The target was a putative quinol monooxygenase from Pseudomonadota, with the sequence: MPDGAYSVVAEVRAKPSKERALREATLSLVALVRSDPKNLVYFFQEDRETPGRFIFYEIFATRDDFEAHNAMPYVQQWFGRLPELAEGGVVVRRLEILGHGGG

The starting binder was a nanobody, numbered sequentially along its chain: EVQLVESGGGVVQPGRSLRLSCAASGFLVRDSNMHWVRQAPGKGLEWIGNINNKGTINYNPSLKSLVTISRDDSTNTLYLQMNSLRAEDTAIYYCARIGRIPGPVDIYKFYWGKGTLVTVSS

The two are predicted to dock like this:
């Protein structure tokens, strides 16, 4: 884990009846992210108790790497679909990693 | 108050070109992440492209050869140039702003206009 790693938790919620569409669109995004080495950790997750509530855990070496990820064409394309698919916007928390364990 | 007003739509013959405008107020286009999207009858939204606050432009790969996004900072206006229009380009075209609301939690929120209708027909 790089010193000063840039950790992000993001949440997006699907509109009613758009849960599958948002999940599928985002899985397509994740497949493209897989080939970008700036994404040290990139987990796309769905709340076990709230279908359609999606949470990303992301780790980048630097803030600039996070910003470069967000600028990628396929990320911007995903943002462009959110007005149809998502309730509201994307909530983002920027985090400092203070410690990490095994596993 | 953030407002986005699209204009320039209308009926146009296949093969022709059309330039759409998005007049913005309440914020500066040059400082914003601005998008063009469209919705054909009975279909979902299709992303056309964006221009961000650093001037970087991205396009939907399937439309890249047909469209050009630009902006005029002096008039606070975003443009979409469309060429070689086809019947399948018939849609309501929207401009949108993704605004960042900074704070302990960032919120990226969408602001969009009412759209302008483009009909491509013989």
């Amino acid at each position: 884990m790089p010193d000063g790693a840039y950790s992000v938790v993001a949440e997006v919620r699907a509109k009613p009846s758009k849960e599958r569409a948002l999940r599928e669109a985002t899985l397509s995004l994740v497949a493209l992210v897989r080939s970008d080495p700036k994404n040290l950790v990139y987990f796309f997750q769905e709340d076990r108790e709230t279908p359609g509530r999606f949470i990303f855990y992301e780790i980048f070496a630097t803030r600039d790497d996070f910003e470069a990820h967000n600028a990628m064409p396929y990320v911007q394309q995903w943002f462009g679909r959110l007005p149809e698919l998502a309730e509201g916007g994307v909530v983002v928390r920027r985090l400092e990693i203070l410690g990490h364990g095994g596993g | 108050e953030v407002q986005l007003v699209e204009s320039g739509g209308g009926v146009v013959q296949p093969g022709r070109s059309l330039r759409l405008s998005c007049a913005a107020s309440g914020f500066l286009v040059r400082d914003s992440n601005m998008h063009w999207v469209r919705q054909a009858p009975g279909k979902g939204l299709e992303w056309i492209g964006n221009i961000n606050n650093k001037g970087t432009i991205n396009y939907n790969p399937s439309l890249k050869s047909l469209v050009t996004i630009s902006r005029d900072d002096s008039t606070n206006t975003l443009y979409l140039q469309m060429n070689s229009l086809r019947a399948e380009d018939t849609a309501i075209y929207y401009c949108a702003r993704i605004g960042r609301i900074p704070g302990p939690v960032d919120i990226y929120k969408f602001y969009w206009g009412k759209g302008t209708l483009v009909t491509v027909s013989s």

All structures and binding effects were predicted by computation, and none was measured experimentally.

The first candidate, R100K in the binder's CDR3, left predicted affinity about the same. Arg100 had lain near the like-charged target Arg94, whereas lysine made no persistent contact with the target. Losing that possible repulsion brought no evident benefit, and the starting design remained the running best.

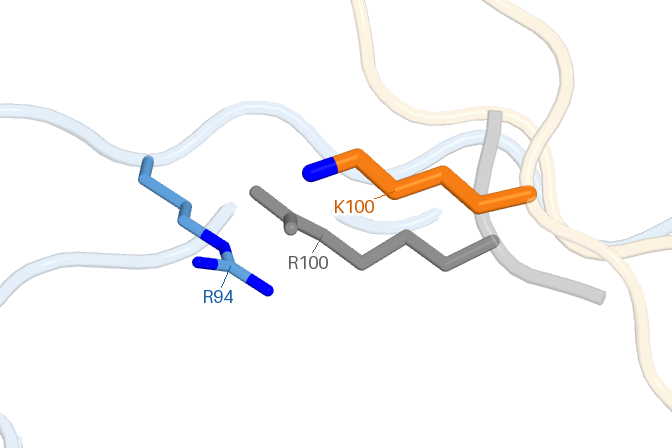
R100K is shown beside target Arg94, with the old side chain gray, the new one orange and the target blue. Here and below, any dashes link polar atoms that lie close in one sampled model; the description keeps to bonds found in a majority of the models.

With D106I in CDR3, predicted affinity rose sharply. Asp106 had formed a backbone hydrogen bond with target Val92, rested against that residue and made a salt bridge to target Arg94. Isoleucine kept the backbone bond and lay against Arg94, suggesting that a nonpolar side chain suited this spot better than a charged one. Elsewhere, binder Arg100 gained a salt bridge to target Glu67 and binder Tyr108 a hydrogen bond to target Asn70, while binder Asn58 lost its bond to the backbone of target Ala71. This candidate became the running best.

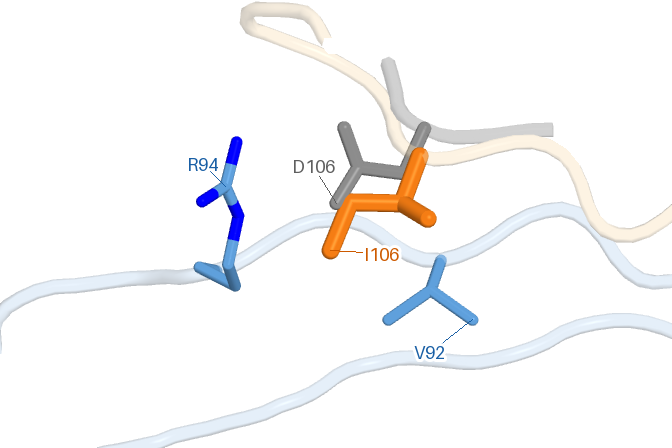
D106I is shown with target Val92 and Arg94.

The modelled interface improved with F110L, also in CDR3. Phe110 had covered target Leu82, Pro83, Ala86, Gly88, Gly89 and Val90, where a helix led through a loop into a strand. The smaller leucine gave up Gly88 and Val90, but binder His35, Ile98 and Trp112 gained contacts with target Phe79, Pro83 and Glu84, respectively. Less bulk may have let the binder settle against the helix, although the Arg100 salt bridge and a backbone hydrogen bond from binder Leu45 to target Glu84 were lost. The swap was carried forward.

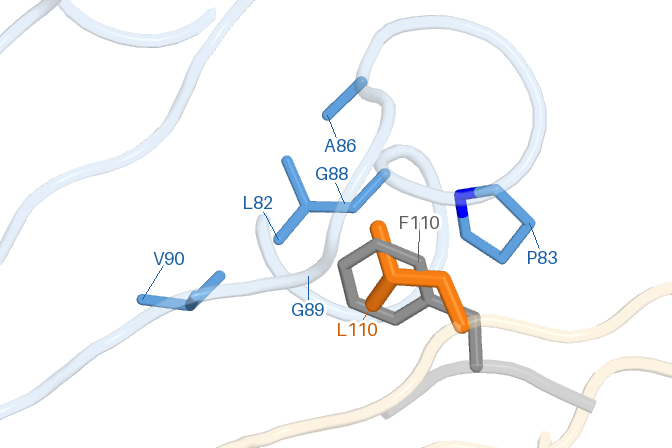
F110L is shown among target Leu82, Pro83, Ala86, Gly88, Gly89 and Val90.

The CDR3 swap P104T produced a large predicted loss. Pro104 had only grazed target Val92 and Arg94, yet the threonine candidate could not be placed reliably on the target. Because proline restricts the backbone, it may have held the loop in shape for its neighbours' contacts. Proline was retained.

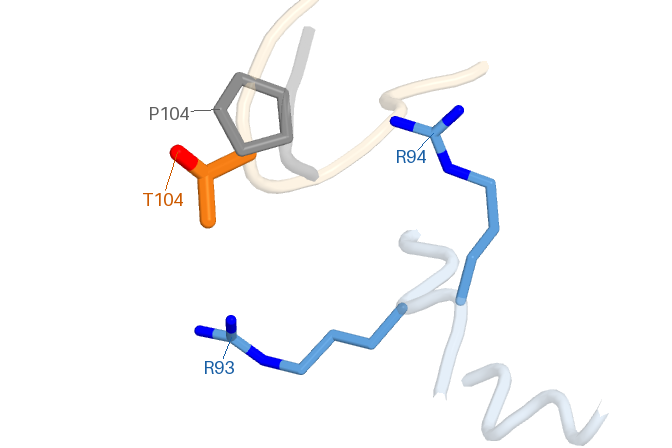
P104T is shown near target Arg93 and Arg94.

Predicted affinity was far lower with I106W. Ile106 had bonded to the backbone of target Val92 and leaned on target Arg94, while tryptophan yielded no dependable model of the complex. Its large ring was possibly too bulky to sit beside the target strand, and the running best kept isoleucine.

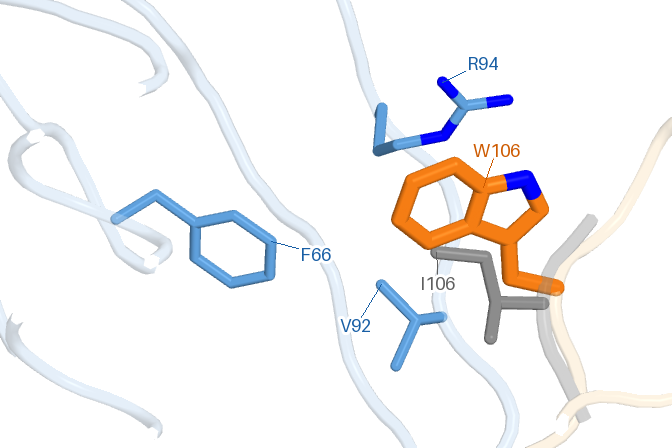
I106W is shown with target Phe66, Val92 and Arg94.

The candidate carrying Y111N in CDR3 was expected to be a stronger binder. Tyrosine and asparagine both made only marginal contact with target Pro83, so the direct contacts did not explain the result. Binder Leu45 newly met target Arg81 and binder Ala96 met Pro83, while binder Asn58 left target Pro73, which could reflect a small shift along the helix. Y111N joined D106I and F110L in the running best.

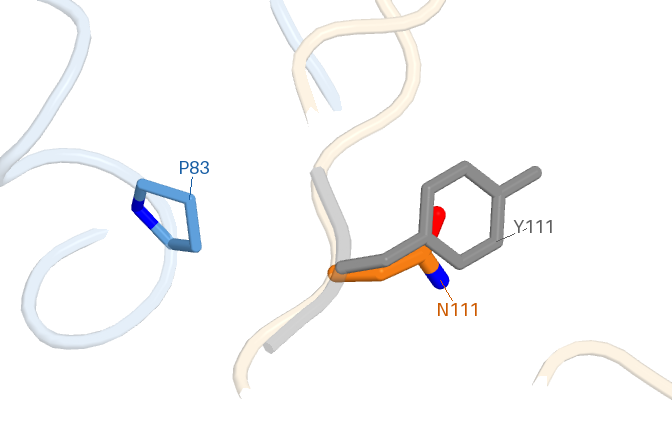
Y111N is shown next to target Pro83.

When L110F restored the original phenylalanine, predicted affinity fell. The ring again reached target Gly88 and Val90, and binder Arg100 regained its salt bridge to target Glu67, but binder Ala96 parted from target Pro83. As in the earlier comparison, a close fit at the helix appeared to matter more than a wider reach. Leucine stayed.

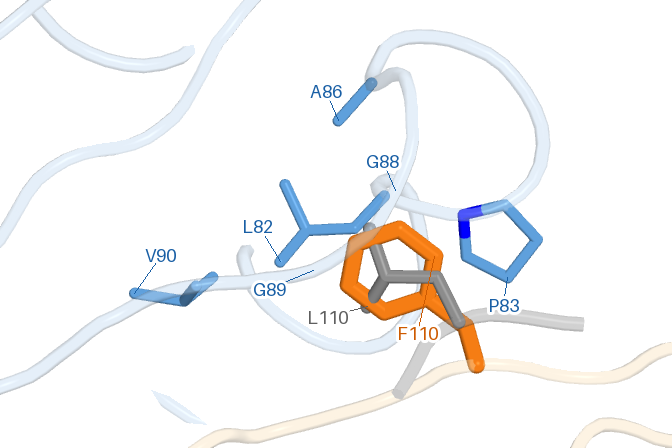
L110F is shown among target Leu82, Pro83, Ala86, Gly88, Gly89 and Val90.

In CDR1, N33Y made the modelled interface deteriorate markedly. Asn33 had hydrogen-bonded to Gln76 on the target helix. Tyrosine merely rested against that glutamine, and binder His35 and Asn50 lost their close packing with it. The ring probably crowded a compact polar cluster as well as removing a bond, and the swap was dropped.

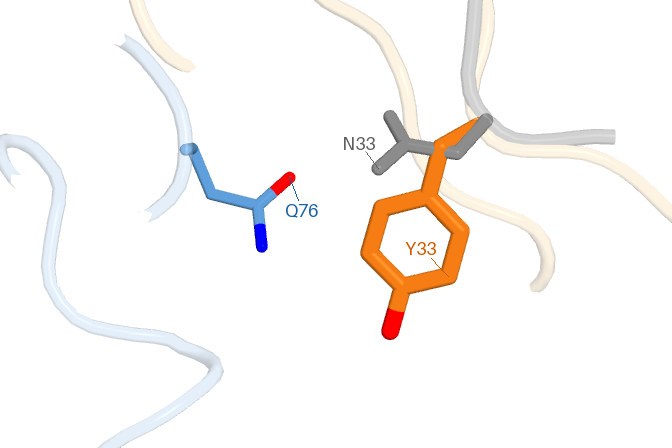
N33Y is shown with target Gln76.

N33V, at the same position, gave a predicted loss. Valine, whose side chain cannot form hydrogen bonds, scarcely reached target Gln76, and binder Asn50 no longer lay snugly against that residue. Since a small and a large replacement both lost the bond, that bond seemed to be the useful feature of Asn33, which was kept.

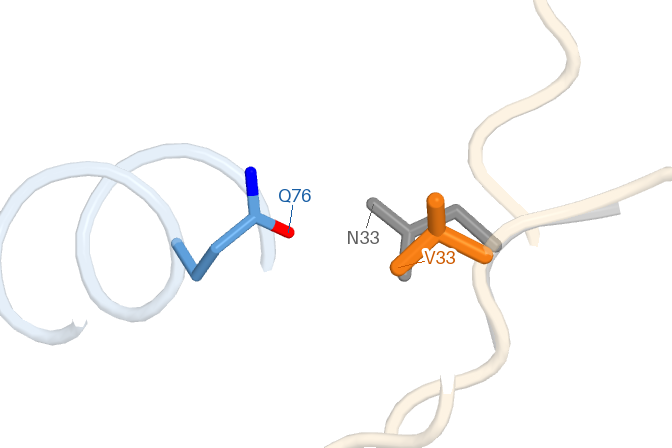
N33V is shown with target Gln76.

Predicted affinity fell steeply with I98P in CDR3. Ile98 had made nonpolar contacts with target Phe79 and Pro83, and no trustworthy binding arrangement emerged with proline. Proline has less reach and lacks a backbone amide hydrogen, so it may have both removed those contacts and distorted the base of the loop. The running best was unchanged.

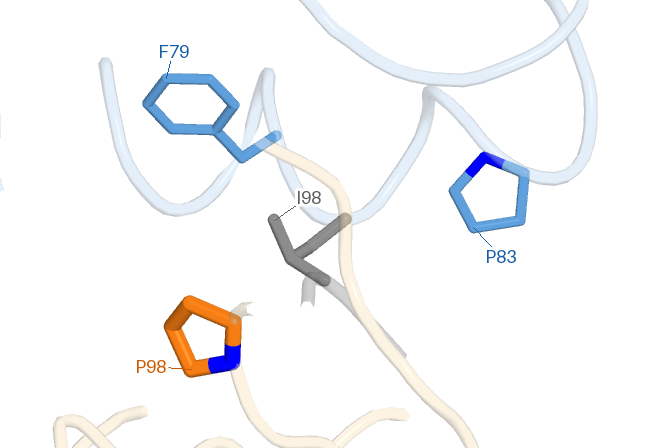
I98P is shown with target Phe79 and Pro83.

The V105D candidate, altered in CDR3, was expected to be a much weaker binder. Val105 had lain against target Arg93; aspartate formed a salt bridge with it and touched target Val91. Meanwhile, binder Leu45 and Ala96 lost their contacts with target Arg81 and Pro83. The new charge pair may not have repaid the cost of stripping water from aspartate and loosening the fit at the helix. Valine was retained.

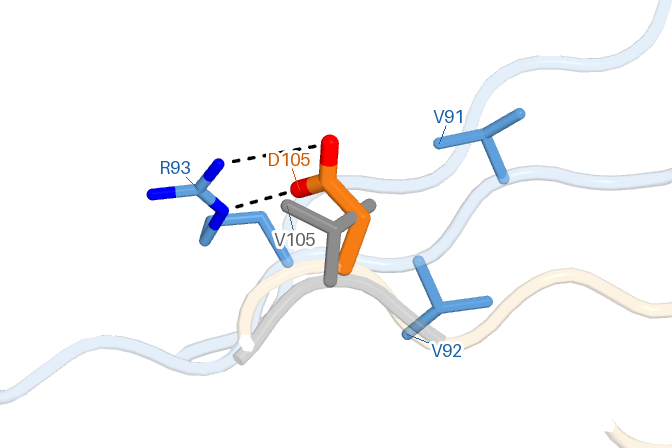
V105D is shown alongside target Val91, Val92 and Arg93.

A large predicted loss followed I106E. Glutamate preserved isoleucine's backbone bond to target Val92 and its contact with target Arg94, and added a salt bridge to the latter. However, binder Gly103 lost its backbone hydrogen bond to Arg94, and binder Tyr108 lost its packing against target Val90. The carboxylate may have drawn the arginine away from a more favourable arrangement, and the swap was not kept.

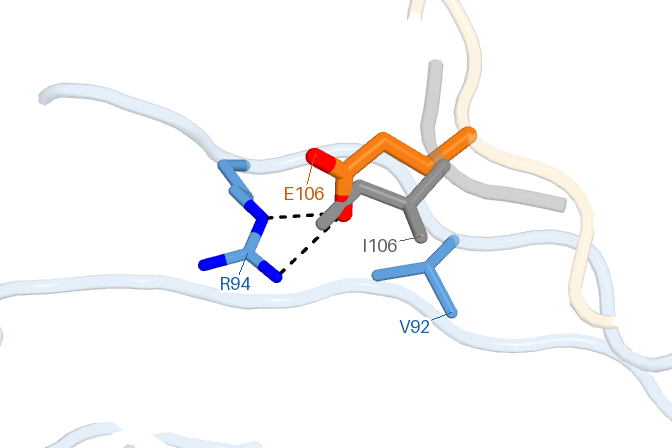
I106E is shown with target Val92 and Arg94.

Predicted affinity was lower with the reversion I106D. Aspartate kept the backbone bond to target Val92 but exchanged isoleucine's packing against target Arg94 for a salt bridge, while binder Tyr108 lost contact with target Phe79. Both acidic residues had thus paired with Arg94 and still trailed isoleucine, consistent with a penalty for partly burying a charge here. Ile106 remained.

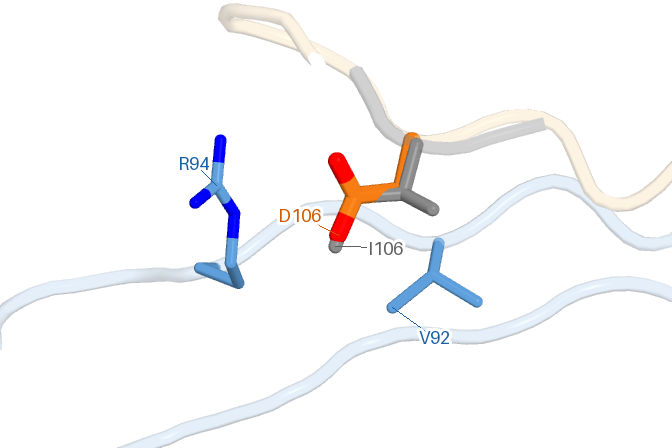
I106D is shown with target Val92 and Arg94.

The modelled interface deteriorated with A96V, at the base of CDR3. Valine touched target Pro83 as alanine had, but binder Ile98 and Leu110 lost their hold on that proline, and binder His35 separated from target Phe79. The extra bulk seemed to prop the surfaces apart, and alanine was kept.

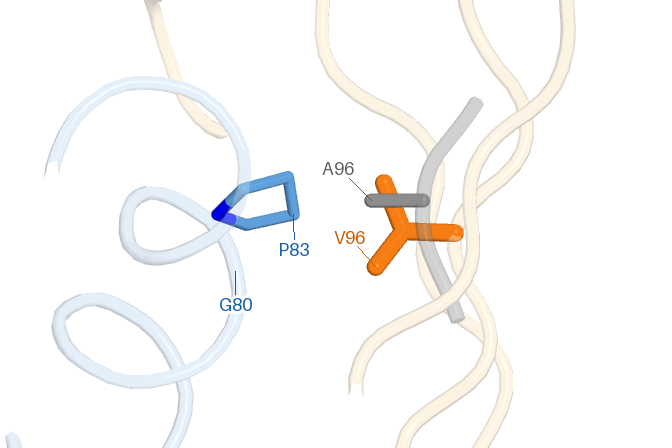
A96V is shown near target Gly80 and Pro83.

For L110M, predicted affinity was much lower. Methionine met target Leu82, Pro83, Ala86 and Gly89 just as leucine had, so its own contacts did not account for the loss. Binder Arg100 and Tyr108 gained polar contacts with target Glu67 and Asn70, but binder His35 lost target Phe79, and binder Ala96 and Ile98 lost Pro83. Leucine's compact, branched shape may have seated the helix better than either methionine or phenylalanine, and it stayed in the running best.

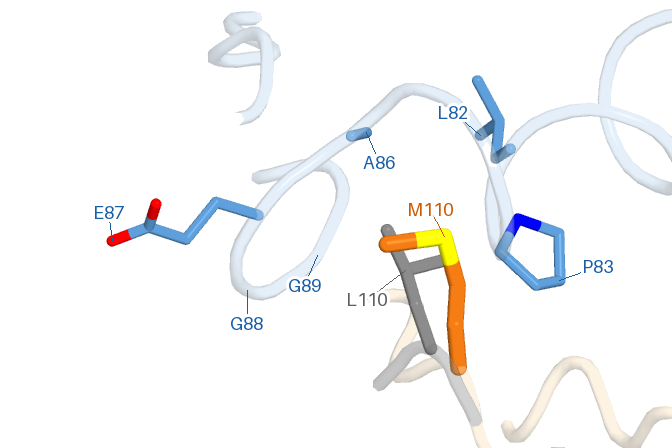
L110M is shown among target Leu82, Pro83, Ala86, Glu87, Gly88 and Gly89.

G103S in CDR3 brought a large predicted loss. The Gly103 backbone had hydrogen-bonded to target Arg94, whereas serine hardly met that residue and the bond passed to binder Pro102. Binder Ala96 also lost contact with target Pro83. Glycine may have allowed a loop conformation that serine could not easily adopt, and the swap was discarded.

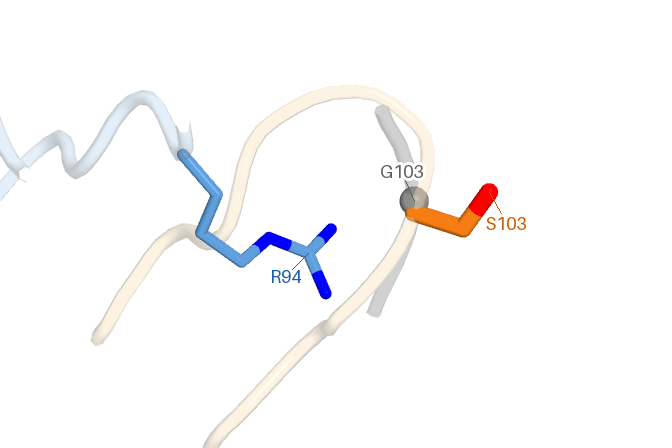
G103S is shown beside target Arg94.

The best design overall combined D106I, F110L and Y111N, and was expected to be a much stronger binder than the starting nanobody. Its interface was modelled with confidence, and its sequence was: EVQLVESGGGVVQPGRSLRLSCAASGFLVRDSNMHWVRQAPGKGLEWIGNINNKGTINYNPSLKSLVTISRDDSTNTLYLQMNSLRAEDTAIYYCARIGRIPGPVIIYKLNWGKGTLVTVSS

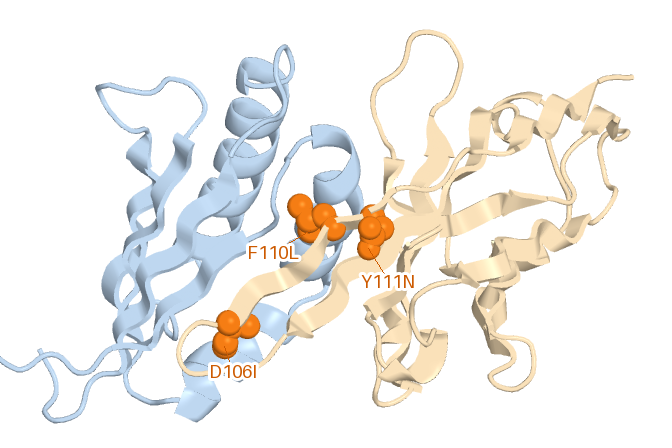
The whole final complex is shown with the target pale blue, the binder pale orange and the side chains changed by D106I, F110L and Y111N as orange spheres.

Taken together, the predictions favoured a binder that paired its backbone with the target strand while sitting closely on the adjacent helix. Along the strand, binder Ile106 and Tyr108 bonded to target Val92 and Val90. Moderately sized nonpolar side chains were preferred at binder positions 105 and 106, with Gly103 and Pro104 probably shaping the loop. On the helix, target Gln76 was best matched by a small hydrogen-bonding partner, binder Asn33, supported by His35 and Asn50. The patch around target Phe79 and Pro83 favoured the binder's small Ala96 and branched, nonpolar Ile98 and Leu110. Binder framework residues Val37, Leu45, Trp47 and Trp112 also lined the helix but were not varied, and asparagine was preferred to tyrosine at binder position 111 for no clear direct reason.

The predictions argued against acidic residues at binder positions 105 and 106, despite the nearby target arginines. They also disfavoured added bulk at binder positions 33, 96 and 106, valine at 33, phenylalanine or methionine at 110, proline at 98, serine at 103 and threonine at 104. An added salt bridge or a wider reach was repeatedly accompanied by lost contacts elsewhere and by lower predicted affinity.